# Mutating a nanobody against an SRPBCC family protein

The target was an SRPBCC family protein from Nocardioides sp., possibly a single domain of it.

Target sequence: MPTVSRTFPVNPSPSAVIDYLKDFSHAEDWDPGTVSCTRQGQGPIVVGTKFHNVSKIAGVETELTYELTELTGSKLVFEGENESATSVDTITVVPHE

Starting nanobody: EVQLQASGGGFVQPGGSLRLSCAASGYTVSTNGVGWFRQAPGKEREFVSAIFSLPYEKTYYADSVKGRFTISRDNSKNTVYLQMNSLRAEDTATYYCAPVEYGPSSLSGSDYDYWGQGTQVTVSS

Structure prediction before any mutation:
């Protein structure tokens, strides 16, 4: 098995990572399961901000409306729902190591 | 040779609780998705809950079980659990666990190849 060389990326602070990730529309760029994710409404991203999301789960495109329900300097929680299901996405940013 | 084996079923009164276990071999639950499904006699199999681990923890619940069931995992035992509380007669079914994929995949987890025999949950007085 070949050895893959790795370049260490710059490790941004947890708050900078949270600032990027709280705009869940960016999930199209970093989350391989997200087909599309569109912020609803305008203004600053705060708890209560909603996103229309299409994700591919078990081979099926699934539409959910996500709401940001928890936002701290190291943690985000998004809760998604549609007519038949709910989802909880918990993102925790751990500094160093 | 992926094997996901459900266990922990039994008889329980309405309002009671059970915890199901899904022990995995050949399949690492800390990095892969696991789903719970159930099938009552004469009915189609239905989704109950799923947990995915990457790139972050993601849990799903069917509306019929939201607030009553909690999915979790113990990576040291390579096992996924389904904690079932406030059980109702309509929760009576055979429960199965299976691999489920999140994101692009060559195959979905809709096939029964990974199901095992399931575990019976019966809720009655």
């Amino acid at each position: 098995m070949p050895t893959v060389s790795r370049t260490f990326p710059v490790n941004p602070s947890p708050s900078a990572v949270i600032d990027y990730l709280k705009d869940f529309s960016h999930a199209e760029d970093w989350d391989p399961g997200t087909v599309s994710c569109t912020r609803q409404g305008q203004g600053p991203i705060v708890v209560g901000t909603k996103f229309h999301n299409v994700s591919k789960i078990a081979g099926v495109e699934t539409e959910l409306t996500y709401e940001l329900t928890e936002l701290t300097g190291s943690k985000l929680v998004f809760e998604g729902e549609n007519e038949s299901a709910t989802s909880v996405d918990t993102i925790t940013v751990v500094p160093h190591e | 040779e992926v094997q996901l084996q459900a266990s922990g079923g039994g008889f329980v009164q309405p309002g009671g609780s059970l915890r199901l276990s899904c022990a995995a071999s050949g399949y690492t639950v800390s990095t892969n998705g696991v789903g719970w499904f159930r099938q009552a006699p004469g009915k189609e199999r239905e989704f109950v809950s799923a947990i995915f681990s990457l790139p972050y923890e993601k849990t799903y619940y069917a509306d019929s079980v939201k607030g009553r069931f909690t999915i979790s995992r113990d990576n040291s035992k390579n096992t996924v659990y389904l904690q079932m509380n406030s059980l109702r007669a309509e929760d009576t079914a055979t429960y199965y666990c299976a691999p489920v994929e999140y994101g692009p995949s060559s195959l979905s987890g809709s096939d029964y190849d990974y199901w095992g025999q399931g575990t019976q949950v019966t809720v009655s007085s």

The site on the target comprised the stretch from Asn82 to Ile91, mostly strand, the strands and loop from Ser55 to Tyr66, and a patch from Trp30 to Thr34. The nanobody's CDR2 and adjoining framework paired backbone to backbone with the first stretch, while CDR3 lay against target Lys56 to Ala58 and reached Asp31. Numbering is sequential along each chain and follows no antibody scheme.

All structures and binding effects described here were computed, not measured.

## 1. Tyrosine 102 to phenylalanine

Mutating tyrosine 102 to phenylalanine in CDR3 was expected to weaken binding. The tyrosine had rested against target Asp31, Gly33 and Ile57 and hydrogen bonded to Asp31, whereas the variant could not be placed reliably. Phenylalanine keeps the ring but lacks the hydroxyl, suggesting that the hydrogen bond mattered. The starting design was retained.

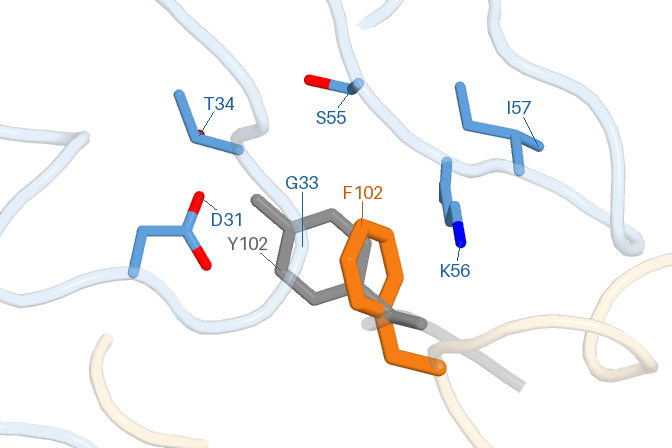
Tyrosine 102 (gray) to phenylalanine (orange), with target residues including Asp31, Gly33 and Ile57 in blue. Dashes in these pictures mark polar contacts in a single prediction; a bond that most other predictions lack is treated as absent in the text.

## 2. Lysine 58 to arginine

On this prediction, changing lysine 58 to arginine in CDR2 would make binding weaker. The lysine had formed a salt bridge with target Asp89 and a hydrogen bond with Tyr66. No dependable complex emerged with arginine, which keeps the charge but may have been too long or broad for the space. Lysine stayed.

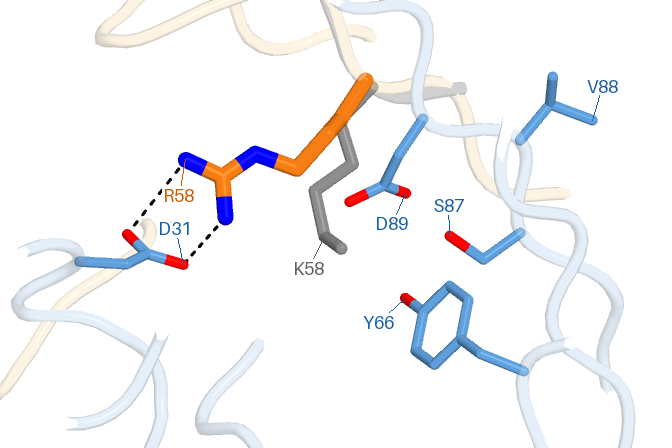
Lysine 58 to arginine, with target Asp31, Tyr66 and Asp89.

## 3. Glycine 109 to leucine

Against the best design so far, the glycine 109 to leucine variant won on predicted affinity. This CDR3 glycine had made no steady contact, but leucine reached target Ala58, plausibly burying a little more nonpolar surface.

Elsewhere, binder Pro55 met target Trp30, binder Asp63 met target Ala85, and binder Pro104 gained a backbone hydrogen bond to target Lys56. Hydrogen bonds from binder Tyr56 to target Asp31 and from binder Lys58 to target Tyr66 were lost. Leu109 was carried forward.

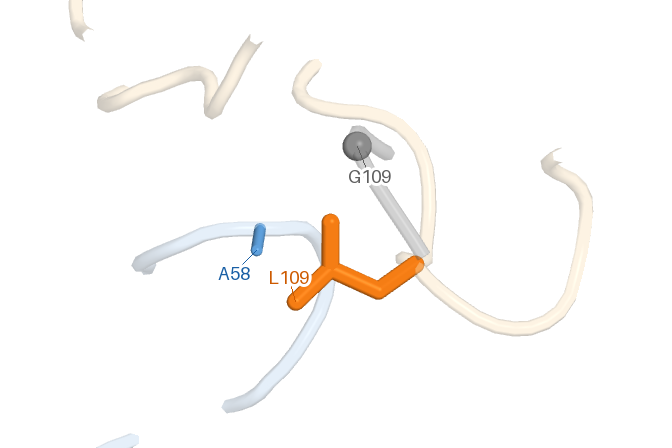
Glycine 109 to leucine, with target Ala58.

## 4. Serine 106 to phenylalanine

In the serine 106 to phenylalanine variant, the modelled interaction with the target was greatly weakened. In the Leu109 design, this CDR3 serine had touched target Ala58 and hydrogen bonded to the backbone of Ala58 and Gly59. Phenylalanine cannot make those side-chain bonds and probably crowded the loop. The variant had no clear placement and was dropped.

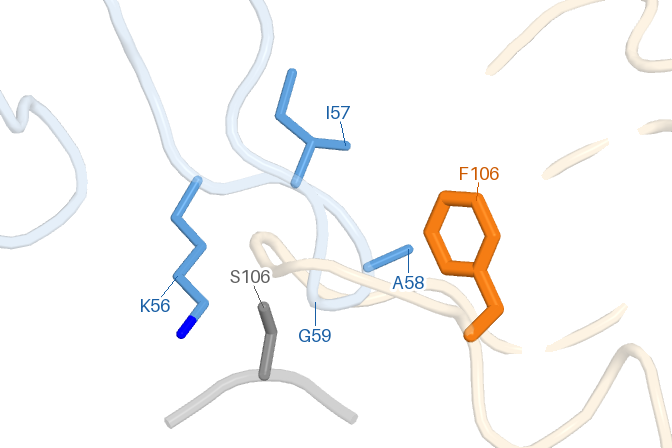
Serine 106 to phenylalanine, overlaid on the earlier design's pose, with target Ala58 and Gly59.

## 5. Lysine 58 to tyrosine

Next came lysine 58 to tyrosine, which sharply worsened predicted binding. In the best design so far, the lysine formed salt bridges with target Asp31 and Asp89. A rigid, neutral ring cannot balance those acids, which may explain why the variant's position on the target was uncertain. Lysine was kept.

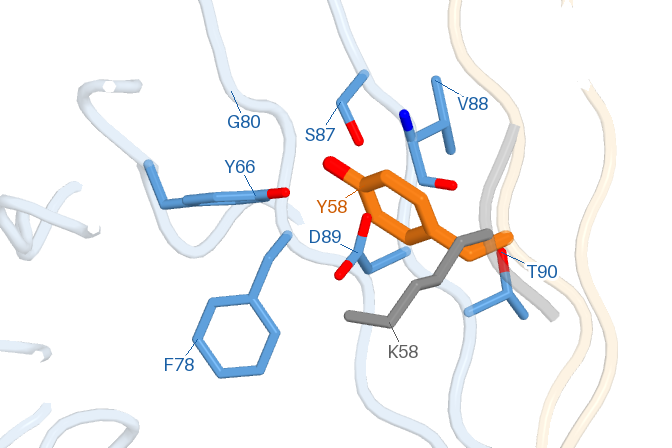
Lysine 58 to tyrosine, overlaid on the earlier design's pose, with target Tyr66, Ser87 and Asp89.

## 6. Glycine 103 to threonine

What glycine 103 to threonine did to computed binding was weaken it severely. This CDR3 glycine had shared a backbone hydrogen bond with target Lys56. Glycine can adopt conformations that are difficult for a branched residue, so threonine may have distorted that pairing. It gave no trustworthy complex and was set aside.

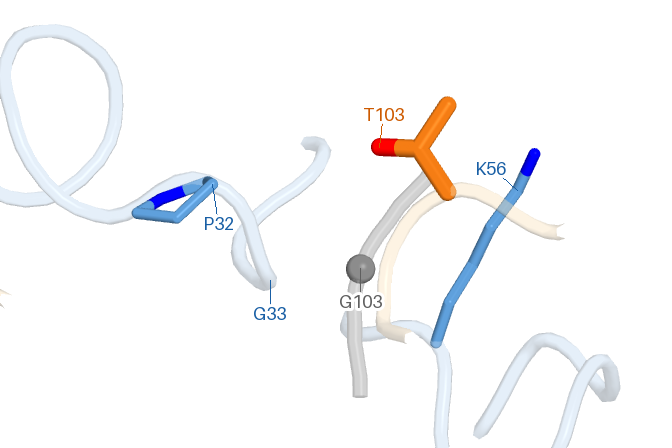
Glycine 103 to threonine, with target Pro32, Gly33 and Lys56.

## 7. Leucine 107 to phenylalanine

Mutating leucine 107 to phenylalanine in CDR3 was expected to weaken binding greatly. The leucine had only grazed target Ala58 and Gly59, yet the variant could not be positioned with confidence. Such slight contacts did not explain so large a loss. Leucine remained.

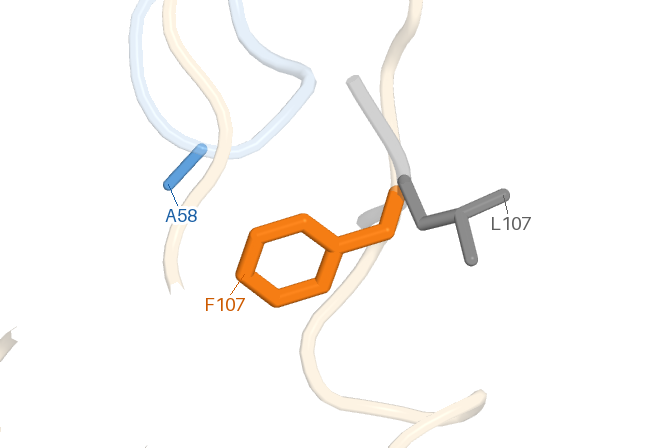
Leucine 107 to phenylalanine, with target Ala58.

## 8. Glycine 103 to leucine

On this prediction, changing glycine 103 to leucine would make binding much weaker. Where glycine had paired with the backbone of target Lys56, leucine left the binding mode unresolved. Leucine branches farther from the backbone than threonine does, so the shared problem may simply have been adding a side chain at a tight spot. Glycine stayed.

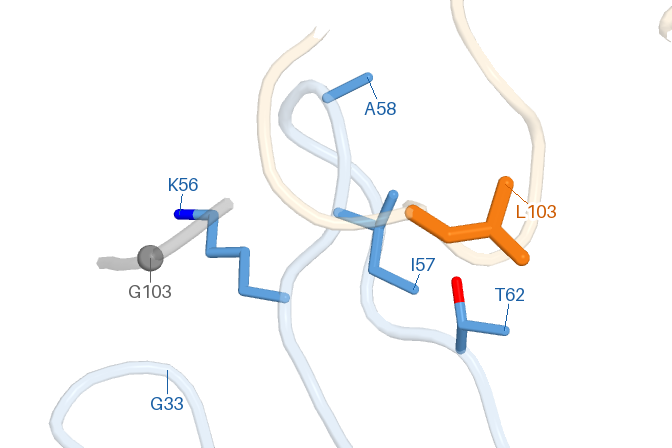
Glycine 103 to leucine, overlaid on the earlier design's pose, with target Gly33, Lys56 and Ile57.

## 9. Tyrosine 102 to phenylalanine, alongside Leu109

Against the best design so far, which now carried Leu109, the tyrosine 102 to phenylalanine variant lost heavily on predicted affinity. The mutation again removed the hydroxyl that bonded to target Asp31, and again no reliable arrangement appeared. The added leucine apparently could not compensate, and tyrosine was retained.

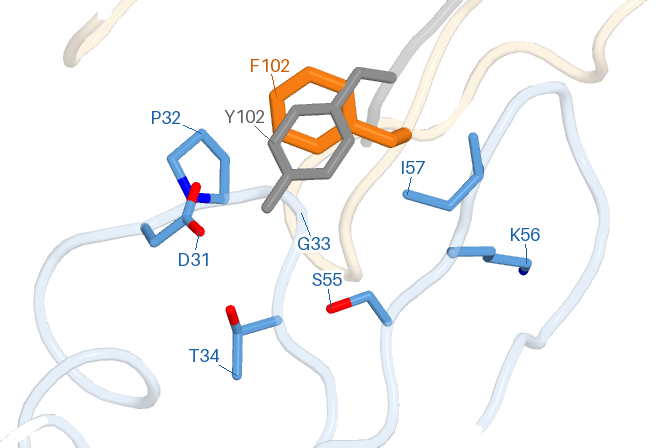
Tyrosine 102 to phenylalanine, with target Asp31, Pro32, Gly33 and Ile57.

## 10. Serine 108 to tryptophan

In the serine 108 to tryptophan variant, the computed interaction was severely weakened. This CDR3 serine had only brushed target Ala58 and Gly59, so lost contacts were no real explanation. The bulky indole may have lacked room beside that loop, although the modelled complex was too uncertain to show it. The mutation was discarded.

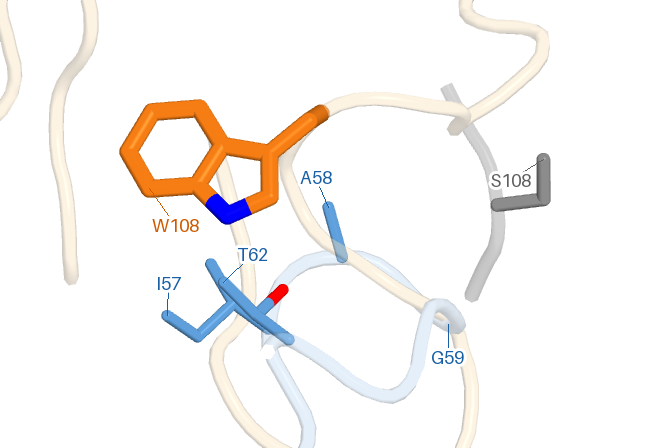
Serine 108 to tryptophan, overlaid on the earlier design's pose, with target Ile57, Ala58 and Gly59.

## 11. Glutamate 57 to aspartate

Next came glutamate 57 to aspartate in CDR2, which made predicted binding far worse. The glutamate had paired with target Thr90 through a backbone hydrogen bond, while the variant had no convincing placement. Aspartate is shorter but offers the same charge and backbone groups, so the contacts left this result unexplained. Glutamate was kept.

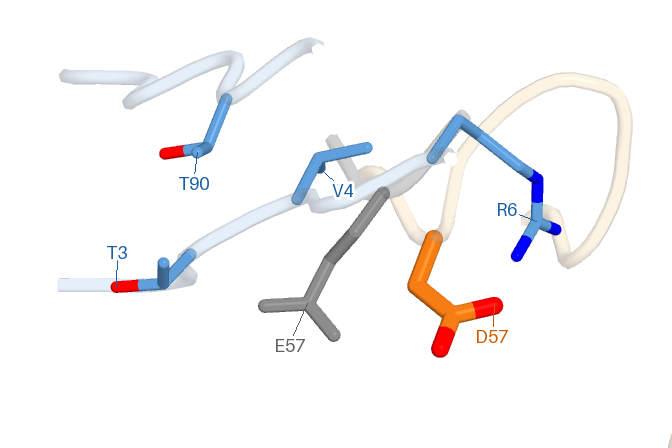
Glutamate 57 to aspartate, with target Thr3, Val4, Arg6 and Thr90.

## 12. Tyrosine 102 to arginine

What tyrosine 102 to arginine did to modelled binding was weaken it greatly. Arginine could in principle pair with target Asp31, but no well-defined complex resulted. Its flexible chain was probably a poor substitute for the ring that had lain against target Gly33 and Ile57. Tyrosine stayed.

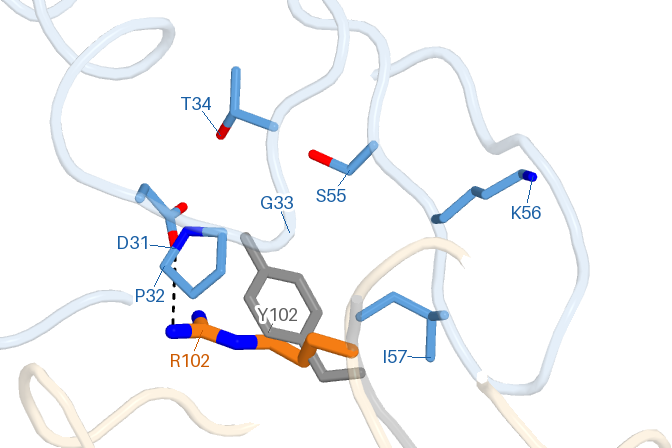
Tyrosine 102 to arginine, with target Asp31, Gly33 and Ile57.

## 13. Serine 106 to methionine

Mutating serine 106 to methionine was expected to weaken binding severely. Methionine is more flexible than phenylalanine, but it too lacks a hydroxyl for the backbone of target Ala58 and Gly59, and it too left the nanobody's placement in doubt. Together, these designs suggested a need for a small polar residue, and serine was retained.

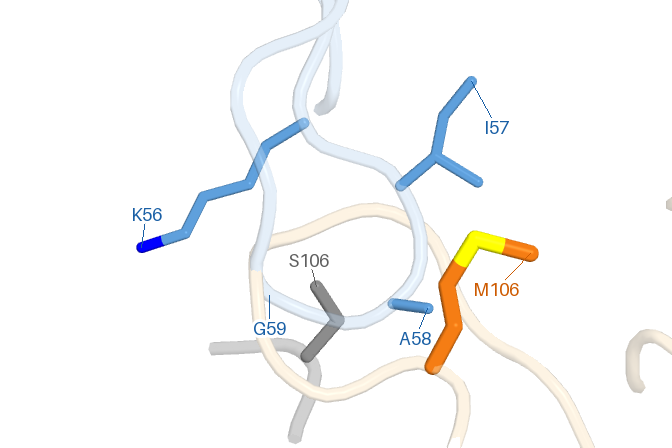
Serine 106 to methionine, overlaid on the earlier design's pose, with target Ala58 and Gly59.

## 14. Tyrosine 56 to histidine

On this prediction, changing tyrosine 56 to histidine in CDR2 would make binding stronger. Like tyrosine, histidine nestled against target Trp30, Asp89 and Ile91 and hydrogen bonded to Asp89. Binder Lys58 regained its hydrogen bond to target Tyr66, while binder Thr59 lost a backbone hydrogen bond to target Ser87.

The smaller ring may have done the same job while letting the nearby lysine settle more favorably. His56 joined Leu109 in the best design so far.

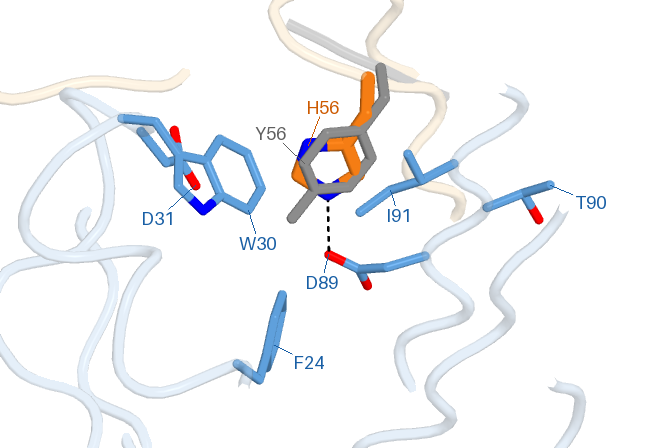
Tyrosine 56 to histidine, with target Trp30, Asp89 and Ile91.

## 15. Threonine 59 to leucine

Against the best design so far, the threonine 59 to leucine variant won on computed affinity. Both residues made the same backbone hydrogen bond from CDR2 to target Val88, so the contacts did not account for the gain. A nonpolar side chain might suit the neighboring valine better, but no new packing was seen. Leu59 was carried forward with His56 and Leu109.

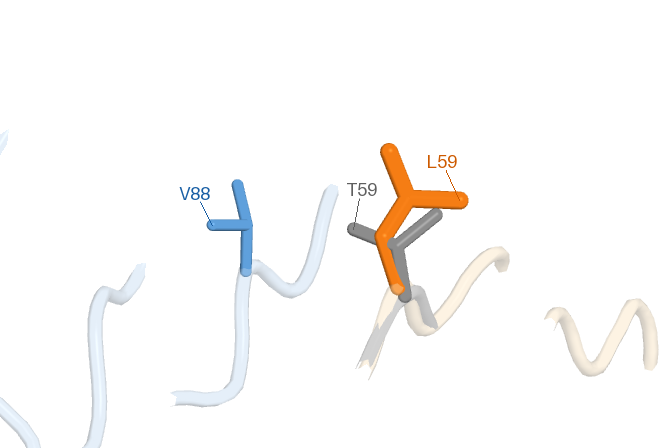
Threonine 59 to leucine, with target Val88.

## 16. Tyrosine 102 to histidine

In the tyrosine 102 to histidine variant, the predicted interaction was greatly weakened. Histidine touched target Gly33 and hydrogen bonded to its backbone, but gave up tyrosine's contacts with Asp31 and Ile57. The smaller ring was probably too short to span that gap.

Binder Pro55 gained contact with target Pro32, and target Asp31 now touched binder His56 and formed a salt bridge with binder Lys58. However, binder Lys58 and Asp63 lost their hydrogen bonds to target Tyr66 and Thr86, respectively, and binder Pro104 parted from target Pro32. Tyrosine was kept.

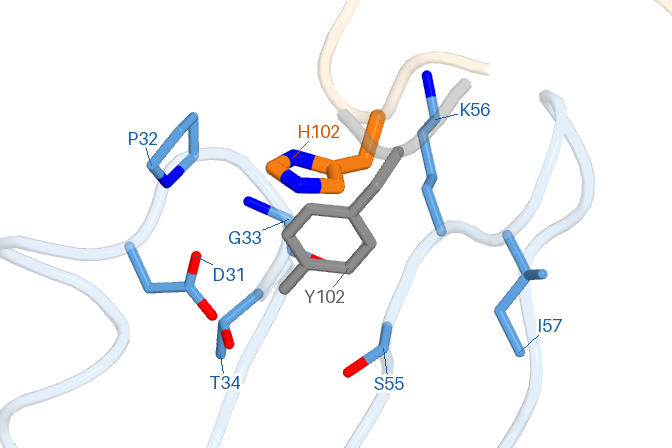
Tyrosine 102 to histidine, with target Asp31, Gly33 and Ile57.

## 17. Histidine 56 to lysine

Next came histidine 56 to lysine, which sharply worsened modelled binding. A positive charge might seem to suit target Asp89, yet the variant found no secure placement. Histidine and tyrosine had each combined a hydrogen bond to Asp89 with contacts to target Trp30 and Ile91, suggesting that a flat ring mattered here. Histidine remained.

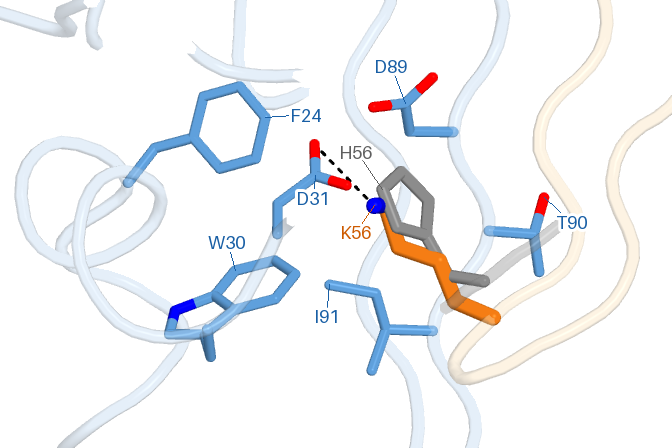
Histidine 56 to lysine, with target Trp30, Asp89 and Ile91.

## 18. Lysine 58 to asparagine

What lysine 58 to asparagine did to predicted binding was weaken it greatly. Short and neutral, asparagine could not keep the salt bridge to target Asp89 and probably could not reach Tyr66. The complex was poorly defined, and lysine stayed.

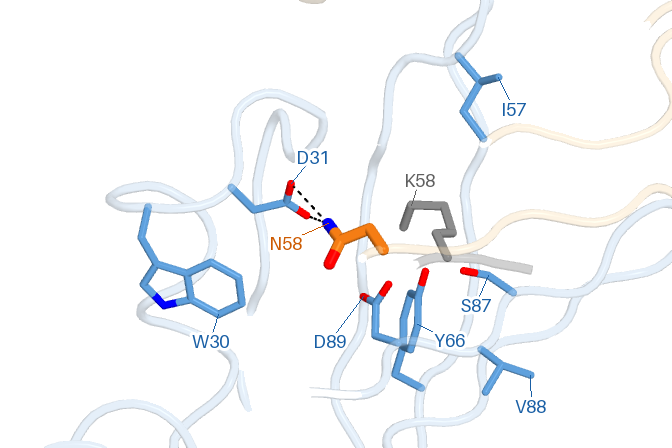
Lysine 58 to asparagine, with target Asp31, Tyr66 and Asp89.

## The resulting design

The best design overall combined glycine 109 to leucine, tyrosine 56 to histidine and threonine 59 to leucine. It was predicted to bind far better than the starting nanobody, and its interface was modelled with confidence.

Final sequence: EVQLQASGGGFVQPGGSLRLSCAASGYTVSTNGVGWFRQAPGKEREFVSAIFSLPHEKLYYADSVKGRFTISRDNSKNTVYLQMNSLRAEDTATYYCAPVEYGPSSLSLSDYDYWGQGTQVTVSS

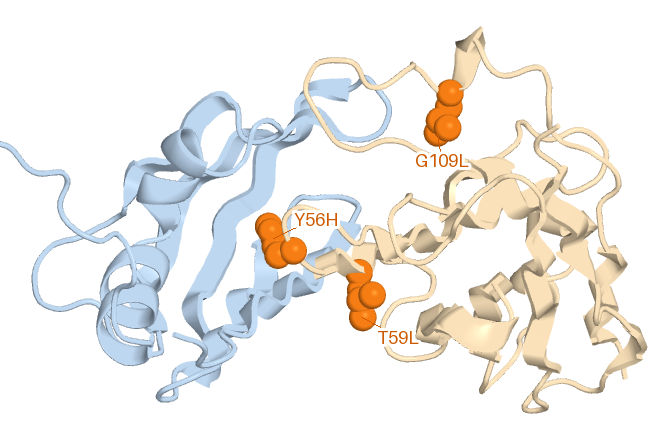
The whole final complex, with the target in pale blue, the nanobody in pale orange and its His56, Leu59 and Leu109 side chains as orange spheres.

## What this target wants from a binder

The predictions favored an interface built on backbone pairing. Binder residues 57, 59, 61 and 63 ran along target Thr90, Val88, Thr86 and Ser84, while binder residues 101 and 103 paired with target Ala58 and Lys56. Binder Phe52 and Tyr60 covered target Ile57, though neither was varied.

Around the target's Asp31 and Asp89, the predictions favored a compact hydrogen-bonding ring, histidine, at binder position 56, lysine's charge and slender reach at 58, and tyrosine's ring and hydroxyl together at 102. Beside the target's Ala58 loop, they favored glycine at binder position 103, a small hydroxyl-bearing serine at 106 and a nonpolar leucine at 109. Glutamate at 57 and leucine at 59 were also preferred, for reasons the contacts did not reveal.

The changes to avoid, on these predictions, were added bulk at binder positions 103, 106, 107 and 108, loss of the ring at 56 and loss of the charge at 58. Even close substitutes were disfavored at several positions: aspartate at 57, arginine at 58 and phenylalanine at 102.